Biochemist: The target is an archease domain-containing protein from an Acidimicrobiia bacterium: MDAYRQIAPTVFVAFGVTLPELFEHAASAGFSLVADPATITPTYSWPVVAPGDTMDELLVNWIGELALVAHEEGIVPSFFVVDRLEEGGVQGSLSGLPRDQEDTGGRLHGLTDPKPSIVVVPDGFWAEVHFDHRQ

The starting nanobody, numbered sequentially along its chain, is: QVQLQESGGGLVQPGGSLRLSCAASGRTDNALYMSWFRQAPGKEREFVAVAMVGNGRTFYADSVQGRFTVSRDDAKNTVYLQMNSLKPEDTAVYYCAISIRFGPGRPERYWGQGTQVTVSA

Co-folded model of the target and the binder:
């Protein structure tokens, strides 16, 4: 079962056996637009926290906070962990390397419309995620 | 332009209480949520609590769950942090932050200058 599959230039279907895994895989999908994760050793880690009233909104805010923290800290992330996912909030981390001045992979700004709608299936959870990726 | 004005810090004995306030002014119409962070000397800044704008949803760091309460007055664009059962480990500079989406595009975060909370016997 693939963690994510690209279906358009900035659109992926992400999958997880659990909701935390779905959130991690959605993050991996989006940041694969910025840099090949195989080239980014996840050496440095930063905490990330986001609130939300529904799981769909939590997913939006999770990706948005990851993008914001990566921007604020100057990091190209390649690894994402969800430590706590509950009604009202998500807590975890992003890991990667400092952004090179010659890096031309663009930046992730979060999700854009249409908003995700998480689908429950017998084997887990999936969501179609539309990323705001800027060159 | 967005500005944050924090108040309410001070010196308190272990077991005491303090209430922090943070008022946001300027272009706040599309604020998403307001947060409290803290930074003790020699440590990284850490998350404390967050309150969503408009619906009252809150989320807390494990270390403060049950002792701290975040709340928000949407009409005043003000977030509060009620801190009860304070411990010496809560000693830190407390920062308010607001996350805002001004239009189509990336949300932005603004920080206050911080307010000192000292818990000592």
């Amino acid at each position: 079962m693939d963690a994510y599959r690209q279906i358009a230039p900035t659109v992926f279907v992400a999958f997880g056996v659990t909701l935390p895994e779905l959130f991690e895989h959605a993050a991996s999908a989006g940041f694969s637009l910025v840099a090949d994760p195989a080239t980014i050793t996840p050496t440095y880690s930063w905490p990330v926290v986001a609130p939300g009233d529904t799981m769909d909104e939590l997913l939006v805010n999770w990706i948005g906070e990851l993008a914001l923290v990566a921007h604020e800290e100057g990091i190209v992330p390649s690894f994402f962990v969800v430590d706590r996912l509950e009604e009202g909030g998500v807590q975890g981390s992003l890991s990667g390397l400092p952004r090179d001045q010659e890096d031309t992979g663009g930046r992730l700004h979060g999700l854009t419309d249409p908003k995700p709608s998480i689908v429950v299936v017998p084997d887990g959870f999936w969501a179609e995620v539309h990323f705001d990726h800027r060159q | 332009q967005v500005q944050l004005q924090e108040s309410g810090g001070g010196l308190v004995q272990p077991g005491g209480s303090l209430r922090l306030s943070c008022a946001a002014s300027g272009r706040t119409d599309n604020a998403l949520y307001m947060s409290w962070f803290r930074q003790a000397p020699g440590k990284e800044r850490e998350f404390v609590a967050v309150a969503m704008v408009g619906n009252g949803r809150t989320f807390y760091a494990d270390s403060v769950q049950g002792r701290f309460t975040v709340s928000r007055d949407d009409a005043k664009n003000t977030v509060y942090l009620q801190m009860n059962s304070l411990k010496p480990e809560d000693t830190a500079v407390y920062y308010c932050a607001i996350s805002i989406r001004f239009g189509p595009g990336r949300p932005e975060r603004y920080w206050g200058q911080g307010t000192q909370v000292t818990v000592s016997a």

Structural biologist: All the structures here, and every verdict on binding, come from computation rather than measurement.

Biochemist: What does M52L/G54S/G105Y do to the nanobody?

Structural biologist: It is predicted to improve binding and becomes the reference. In CDR3, G105 only grazes the target, whereas Y105 lies against target V60, L111, T112 and K115 and hydrogen-bonds to D113. In CDR2, L52 keeps the methionine's contacts with target P51 and G52 and adds D53, which binder N55 now hydrogen-bonds to. S54 makes no lasting contact. The added surface probably helps, though no edit can be credited alone.

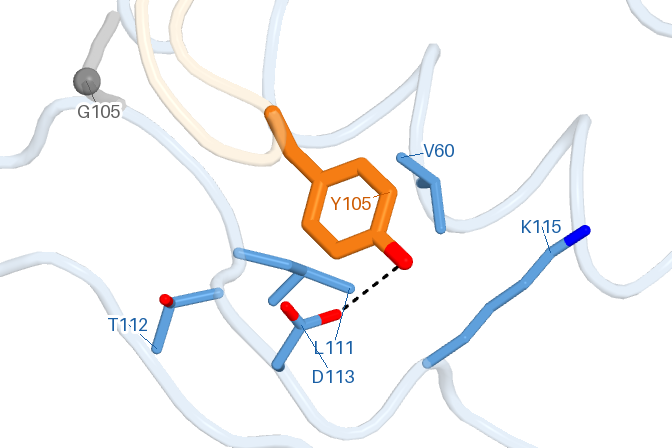
G105Y beside target V60, L111, T112, D113 and K115, with the old binder laid onto the new pose, the old side chain gray, the new orange and the target blue. Each close-up shows one of several predicted models, with close polar atoms joined by dashes; the text counts only contacts that most of the models share.

Biochemist: How does Y33F/P104R/R106S compare?

Structural biologist: This mutant is predicted to impair binding greatly. In CDR1, F33 still touches target P51 and E65 but lacks the hydroxyl that bonded to E65. In CDR3, R104 hydrogen-bonds to target T112, and S106 bonds to D132 while removing a positive charge near R134. Those changes look helpful, so the lost hydroxyl or the lost rigidity of P104 may be responsible.

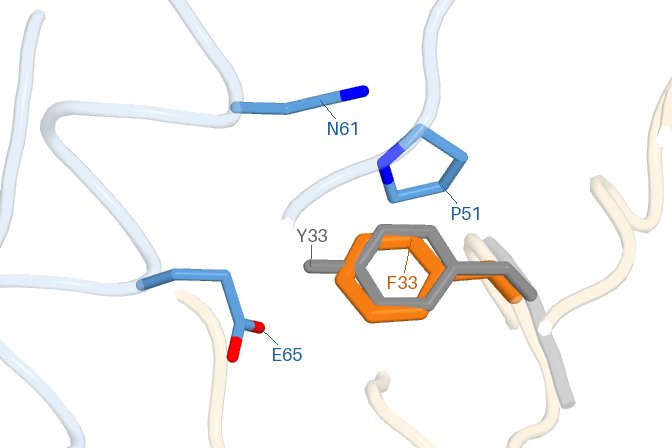
Y33F with target P51, N61 and E65.

Biochemist: And E108Y by itself, in CDR3?

Structural biologist: It is predicted to impair binding. The glutamate brushes target L68 and R107, the tyrosine only L68. A weak attraction to R107 may be lost, but such faint contacts explain little.

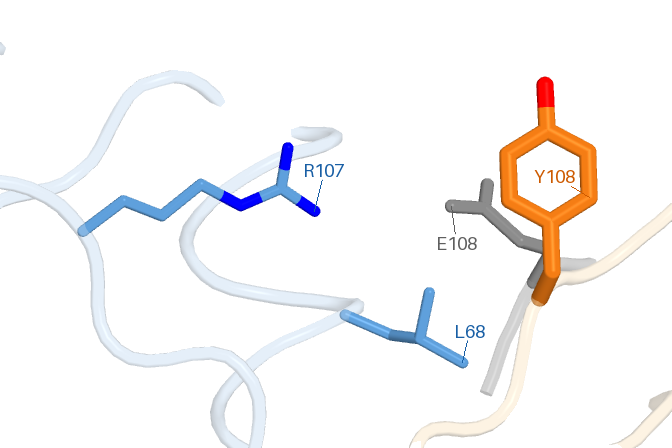
E108Y near target L68 and R107.

Biochemist: What about V50Y/L52S/E108Q?

Structural biologist: The prediction is impaired binding. In CDR2, Y50 keeps the contact with target P51, adds V49 and hydrogen-bonds to the G88 backbone. However, the small S52 gives up the leucine's hold on target P51, G52 and D53, and binder Y33 no longer rests against E65. Q108 only skims target L68. The losses plausibly outweigh the new bond.

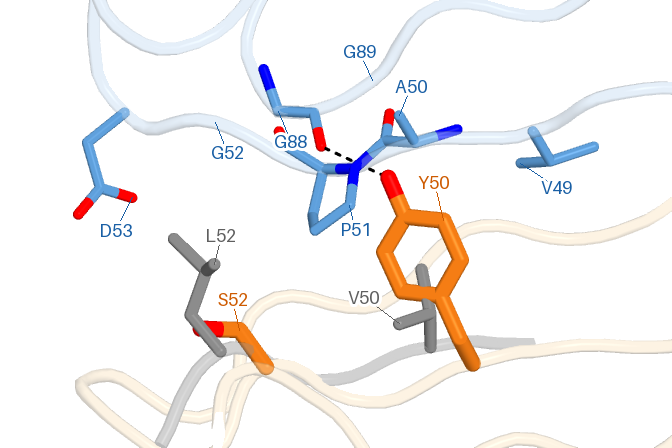
V50Y/L52S with target V49, P51, G52, D53 and G88.

Biochemist: What happens with Y33N/F59L/R109P?

Structural biologist: Binding is predicted to be severely impaired, and the nanobody cannot be placed reliably, so I can only reason from the reference. There, Y33 bonds to target E65, F59 in CDR2 covers V49 and much of the stretch from R84 to Q91, and R109 in CDR3 forms salt bridges with E65 and E72. Removing both rings and that charge probably disturbs several anchors at once.

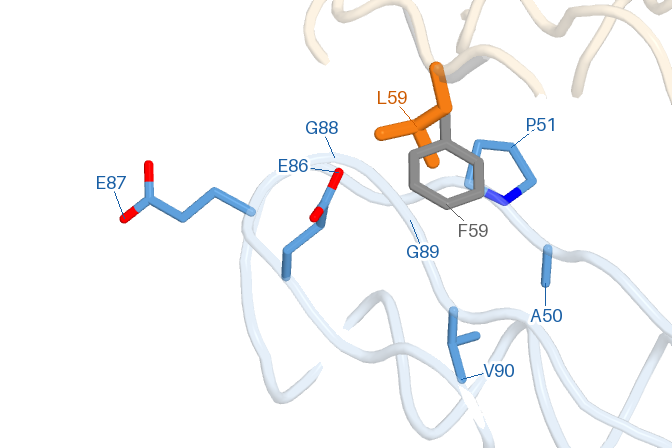
F59L laid onto the earlier pose, near target P51 and E86 through V90.

Biochemist: How does V50M/Y105L/P107Y fare?

Structural biologist: It is predicted to impair binding sharply, and its position on the target is uncertain. Leucine cannot make Y105's hydrogen bond to target D113. In CDR3, P107 sits against target G64 and L68, where a tyrosine may be too bulky, and methionine could disturb V50's fit against target P51.

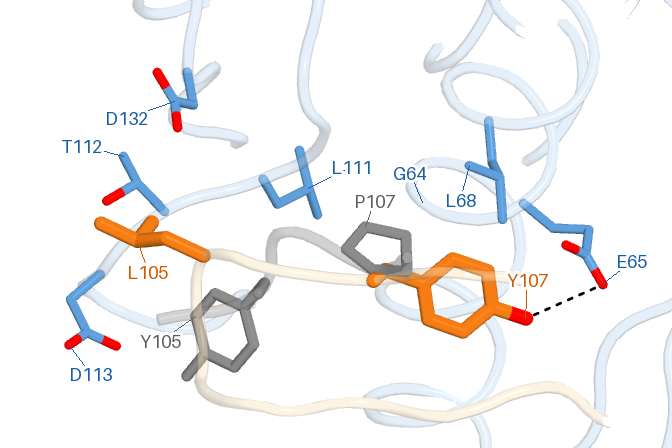
Y105L/P107Y with target G64, L68, L111, T112 and D113.

Biochemist: What of D29F/N30G/R101L?

Structural biologist: A large impairment of binding is predicted, with no dependable complex. The contacts don't explain it: D29 and N30 in CDR1 have no stable partner, and R101 in CDR3 merely grazes target V60 and N61. These residues might support the loops' shapes.

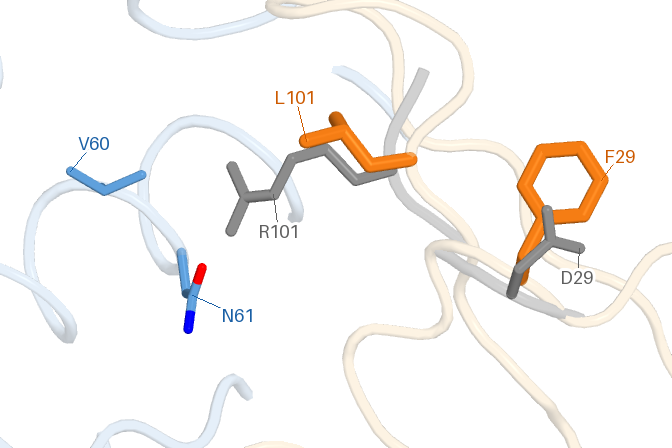
R101L and D29F laid onto the earlier pose, with target V60 and N61.

Biochemist: And the single edit F59H?

Structural biologist: That alone is predicted to impair binding greatly. Phenylalanine spreads across target V49, R84, E86 and G88 through Q91. Histidine retains G89 and hydrogen-bonds to Q91, but loses the rest. Binder Y60 also loses its backbone bond to target R84, and L52 its contact with D53. I infer that this patch suits a broad nonpolar ring much better than a smaller, polar one.

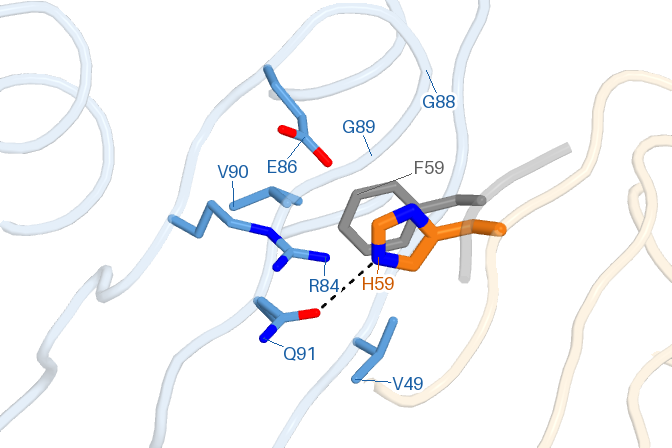
F59H with target V49, R84, E86 and G88 through Q91.

Biochemist: What does L52M/N55D/P107F give?

Structural biologist: It is predicted to impair binding heavily, leaving no trustworthy arrangement. In CDR2, D55 replaces a hydrogen-bond partner of target D53 with a like charge, and F107 may crowd target G64 and L68. M52 simply restores the starting residue, so I suspect the other edits more.

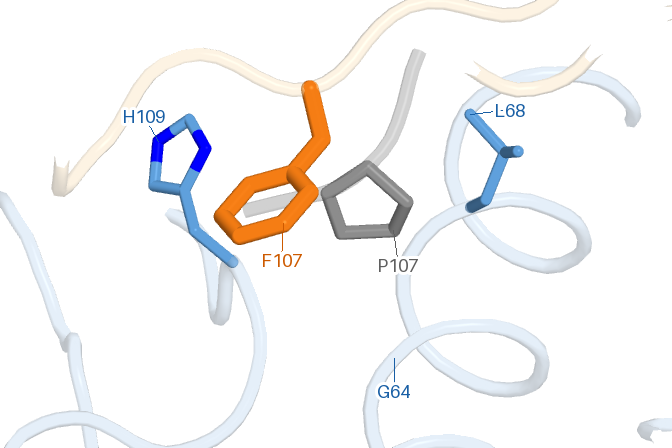
P107F laid onto the earlier pose, near target G64, L68 and H109.

Biochemist: How about V50L/S99G/P107G?

Structural biologist: Here the models predict strongly impaired binding and cannot settle on a pose. S99 only brushes target E65, but glycines at 99 and 107 could loosen CDR3, while removing the proline ring that meets target G64 and L68. L50 also adds bulk beside target P51.

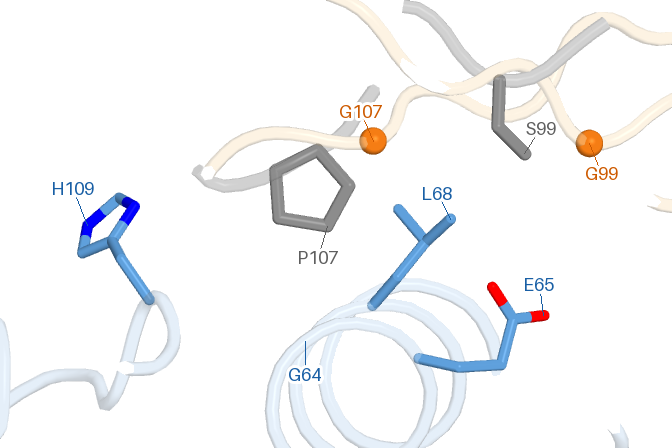
P107G/S99G with target G64, E65, L68 and H109.

Biochemist: And Y105F/P107S/E108L?

Structural biologist: This is predicted to impair binding markedly, again without a reliable complex. F105 lacks the hydroxyl for bonding to target D113, S107 gives up the proline, and L108 removes a charge near target R107. Mutants with large and small replacements for P107 alike fare poorly, suggesting that its fit or rigidity matters, though other edits always accompany them.

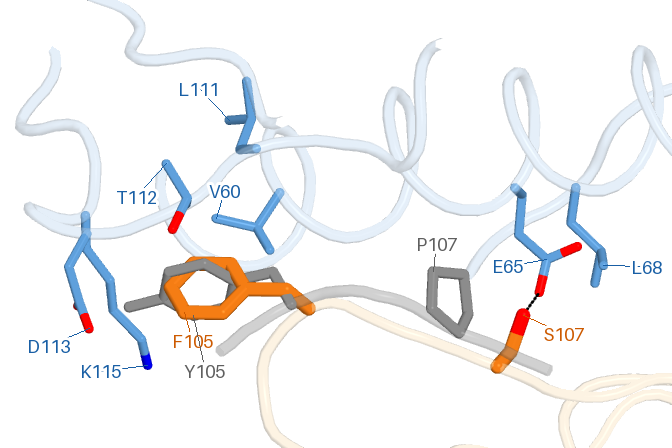
Y105F/P107S with target V60, E65, L68, L111, T112 and D113.

Biochemist: What is the outcome for I100V/R106G/E108Y?

Structural biologist: It is predicted to improve binding, and all three edits pass into the reference. G106 removes the positive charge near target R134 and bonds through its backbone to D132. Y108 now lies against target H109, which R106 previously touched, and hydrogen-bonds to R134. V100, like the isoleucine, makes no persistent contact. Elsewhere, binder R57 gains a salt bridge to target E87, while Y105 leaves V60 and L111.

Since E108Y alone is predicted to impair binding, its surroundings seem decisive. Removing the arginine may make room for the ring.

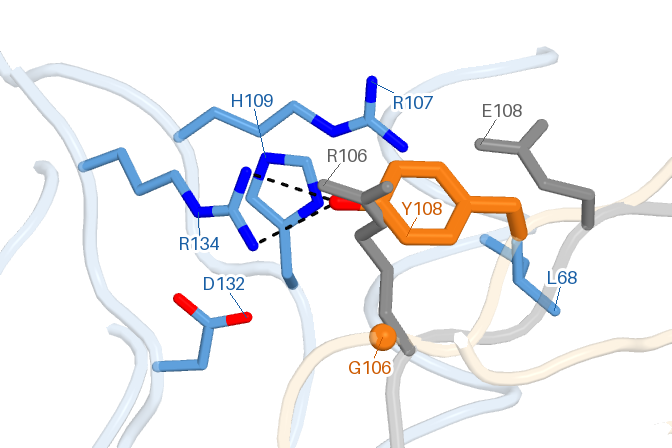
R106G/E108Y with target L68, R107, H109, D132 and R134.

Biochemist: From there, what does G106L/P107G/R109N do?

Structural biologist: It is predicted to impair binding substantially, and no convincing placement emerges. Neutral N109 cannot reproduce the arginine's salt bridges to target E65 and E72. Exchanging glycine and proline for leucine and glycine may also reshape the backbone that bonds to target D132.

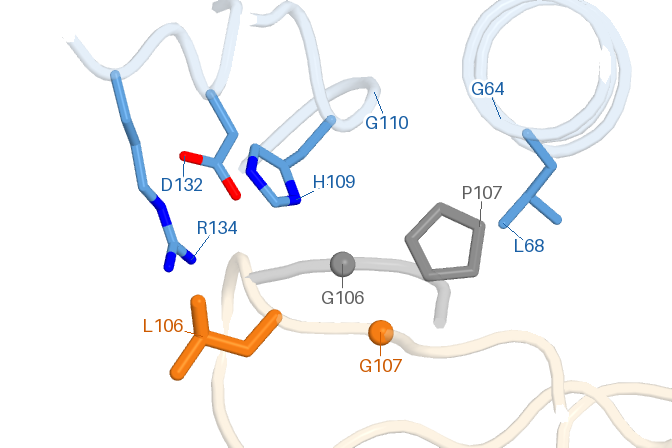
G106L/P107G laid onto the earlier pose, near target G64, L68, H109, D132 and R134.

Biochemist: What about N55K/F59K/Y105E?

Structural biologist: Binding is predicted to be greatly impaired, with the pose left unresolved. K55 could in principle pair with target D53, but K59 removes the ring covering V49, G88 and G89, and E105 puts an acid near D132. The earlier F59H mutant makes the loss of phenylalanine a likely contributor.

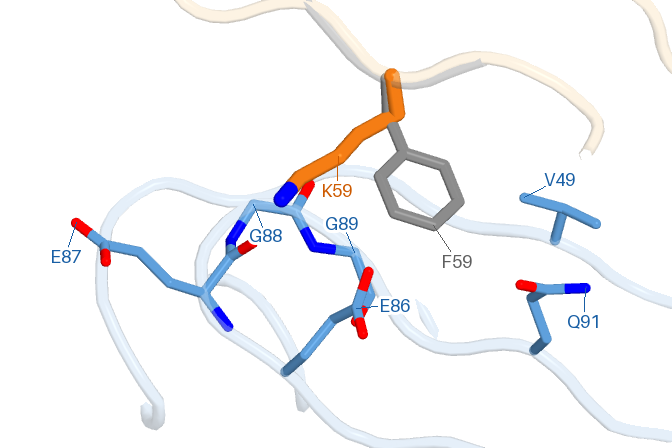
F59K laid onto the earlier pose, near target V49, E86 through G89, and Q91.

Biochemist: And G106K/P107N/R109V?

Structural biologist: The prediction is severely impaired binding, with no credible geometry to inspect. K106 returns a positive charge to the neighborhood of target R134, N107 removes the proline beside G64 and L68, and V109 cannot pair with E65 or E72. Any of these could contribute.

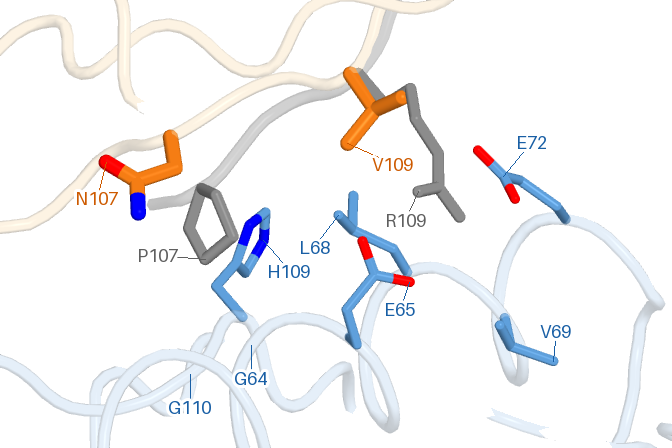
P107N/R109V laid onto the earlier pose, near target G64, E65, L68, V69 and E72.

Biochemist: What does S99V do?

Structural biologist: It is predicted to improve binding and is carried forward. Serine only skims target E65 and L68, whereas valine settles against L68. As this is the sole edit, the gain probably comes from giving that leucine a nonpolar partner, alongside binder P107 and R109.

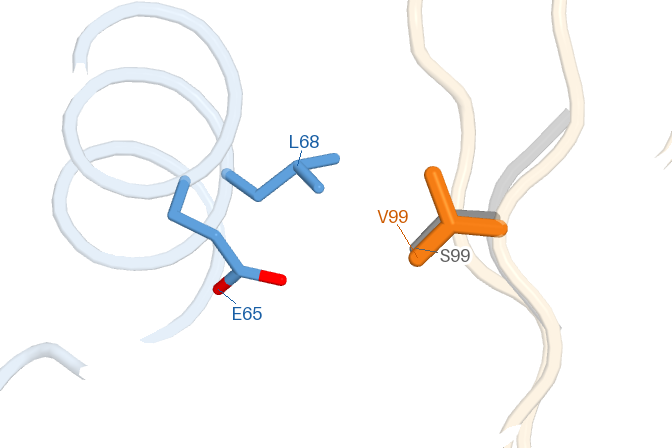
S99V with target E65 and L68.

Biochemist: Which design comes out best overall?

Structural biologist: The one carrying M52L/G54S/S99V/I100V/G105Y/R106G/E108Y. It has a confidently modelled interface and is predicted to bind far better than the start. Its sequence is: QVQLQESGGGLVQPGGSLRLSCAASGRTDNALYMSWFRQAPGKEREFVAVALVSNGRTFYADSVQGRFTVSRDDAKNTVYLQMNSLKPEDTAVYYCAIVVRFGPYGPYRYWGQGTQVTVSA

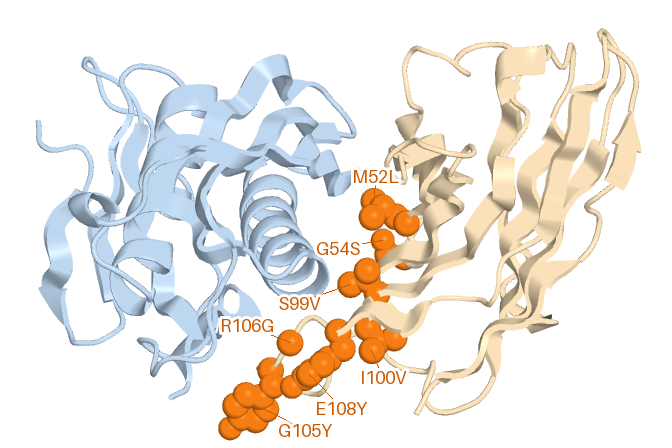
The whole final complex, with the target pale blue, the binder pale orange and side chains that differ from the start as orange spheres.

Biochemist: So what does this target want from a binder?

Structural biologist: The predictions favor covering both a strand-and-loop patch and a helical face. On the first, binder F59 lays a nonpolar ring over target V49, G88 and G89, while F47, V50 and L52 cover V49 through D53. Binder N55 and R57 complement target D53, and D62 pairs with R84.

On the helix, the models favor compact nonpolar V99 and P107 against target L68, the Y33 hydroxyl bonded to E65, and a positive R109 bridging E65 and E72. Nearby they favor Y105, now against target R134, and G106 together with Y108, although that pair's contacts do not persist in the final model.

They disfavor a polar residue at binder position 59, and tyrosine at 108 while R106 remains. Replacing Y33, P107 or R109, shrinking L52 to serine, or placing an acid beside target D53 also looks best avoided, though that advice rests on combined edits.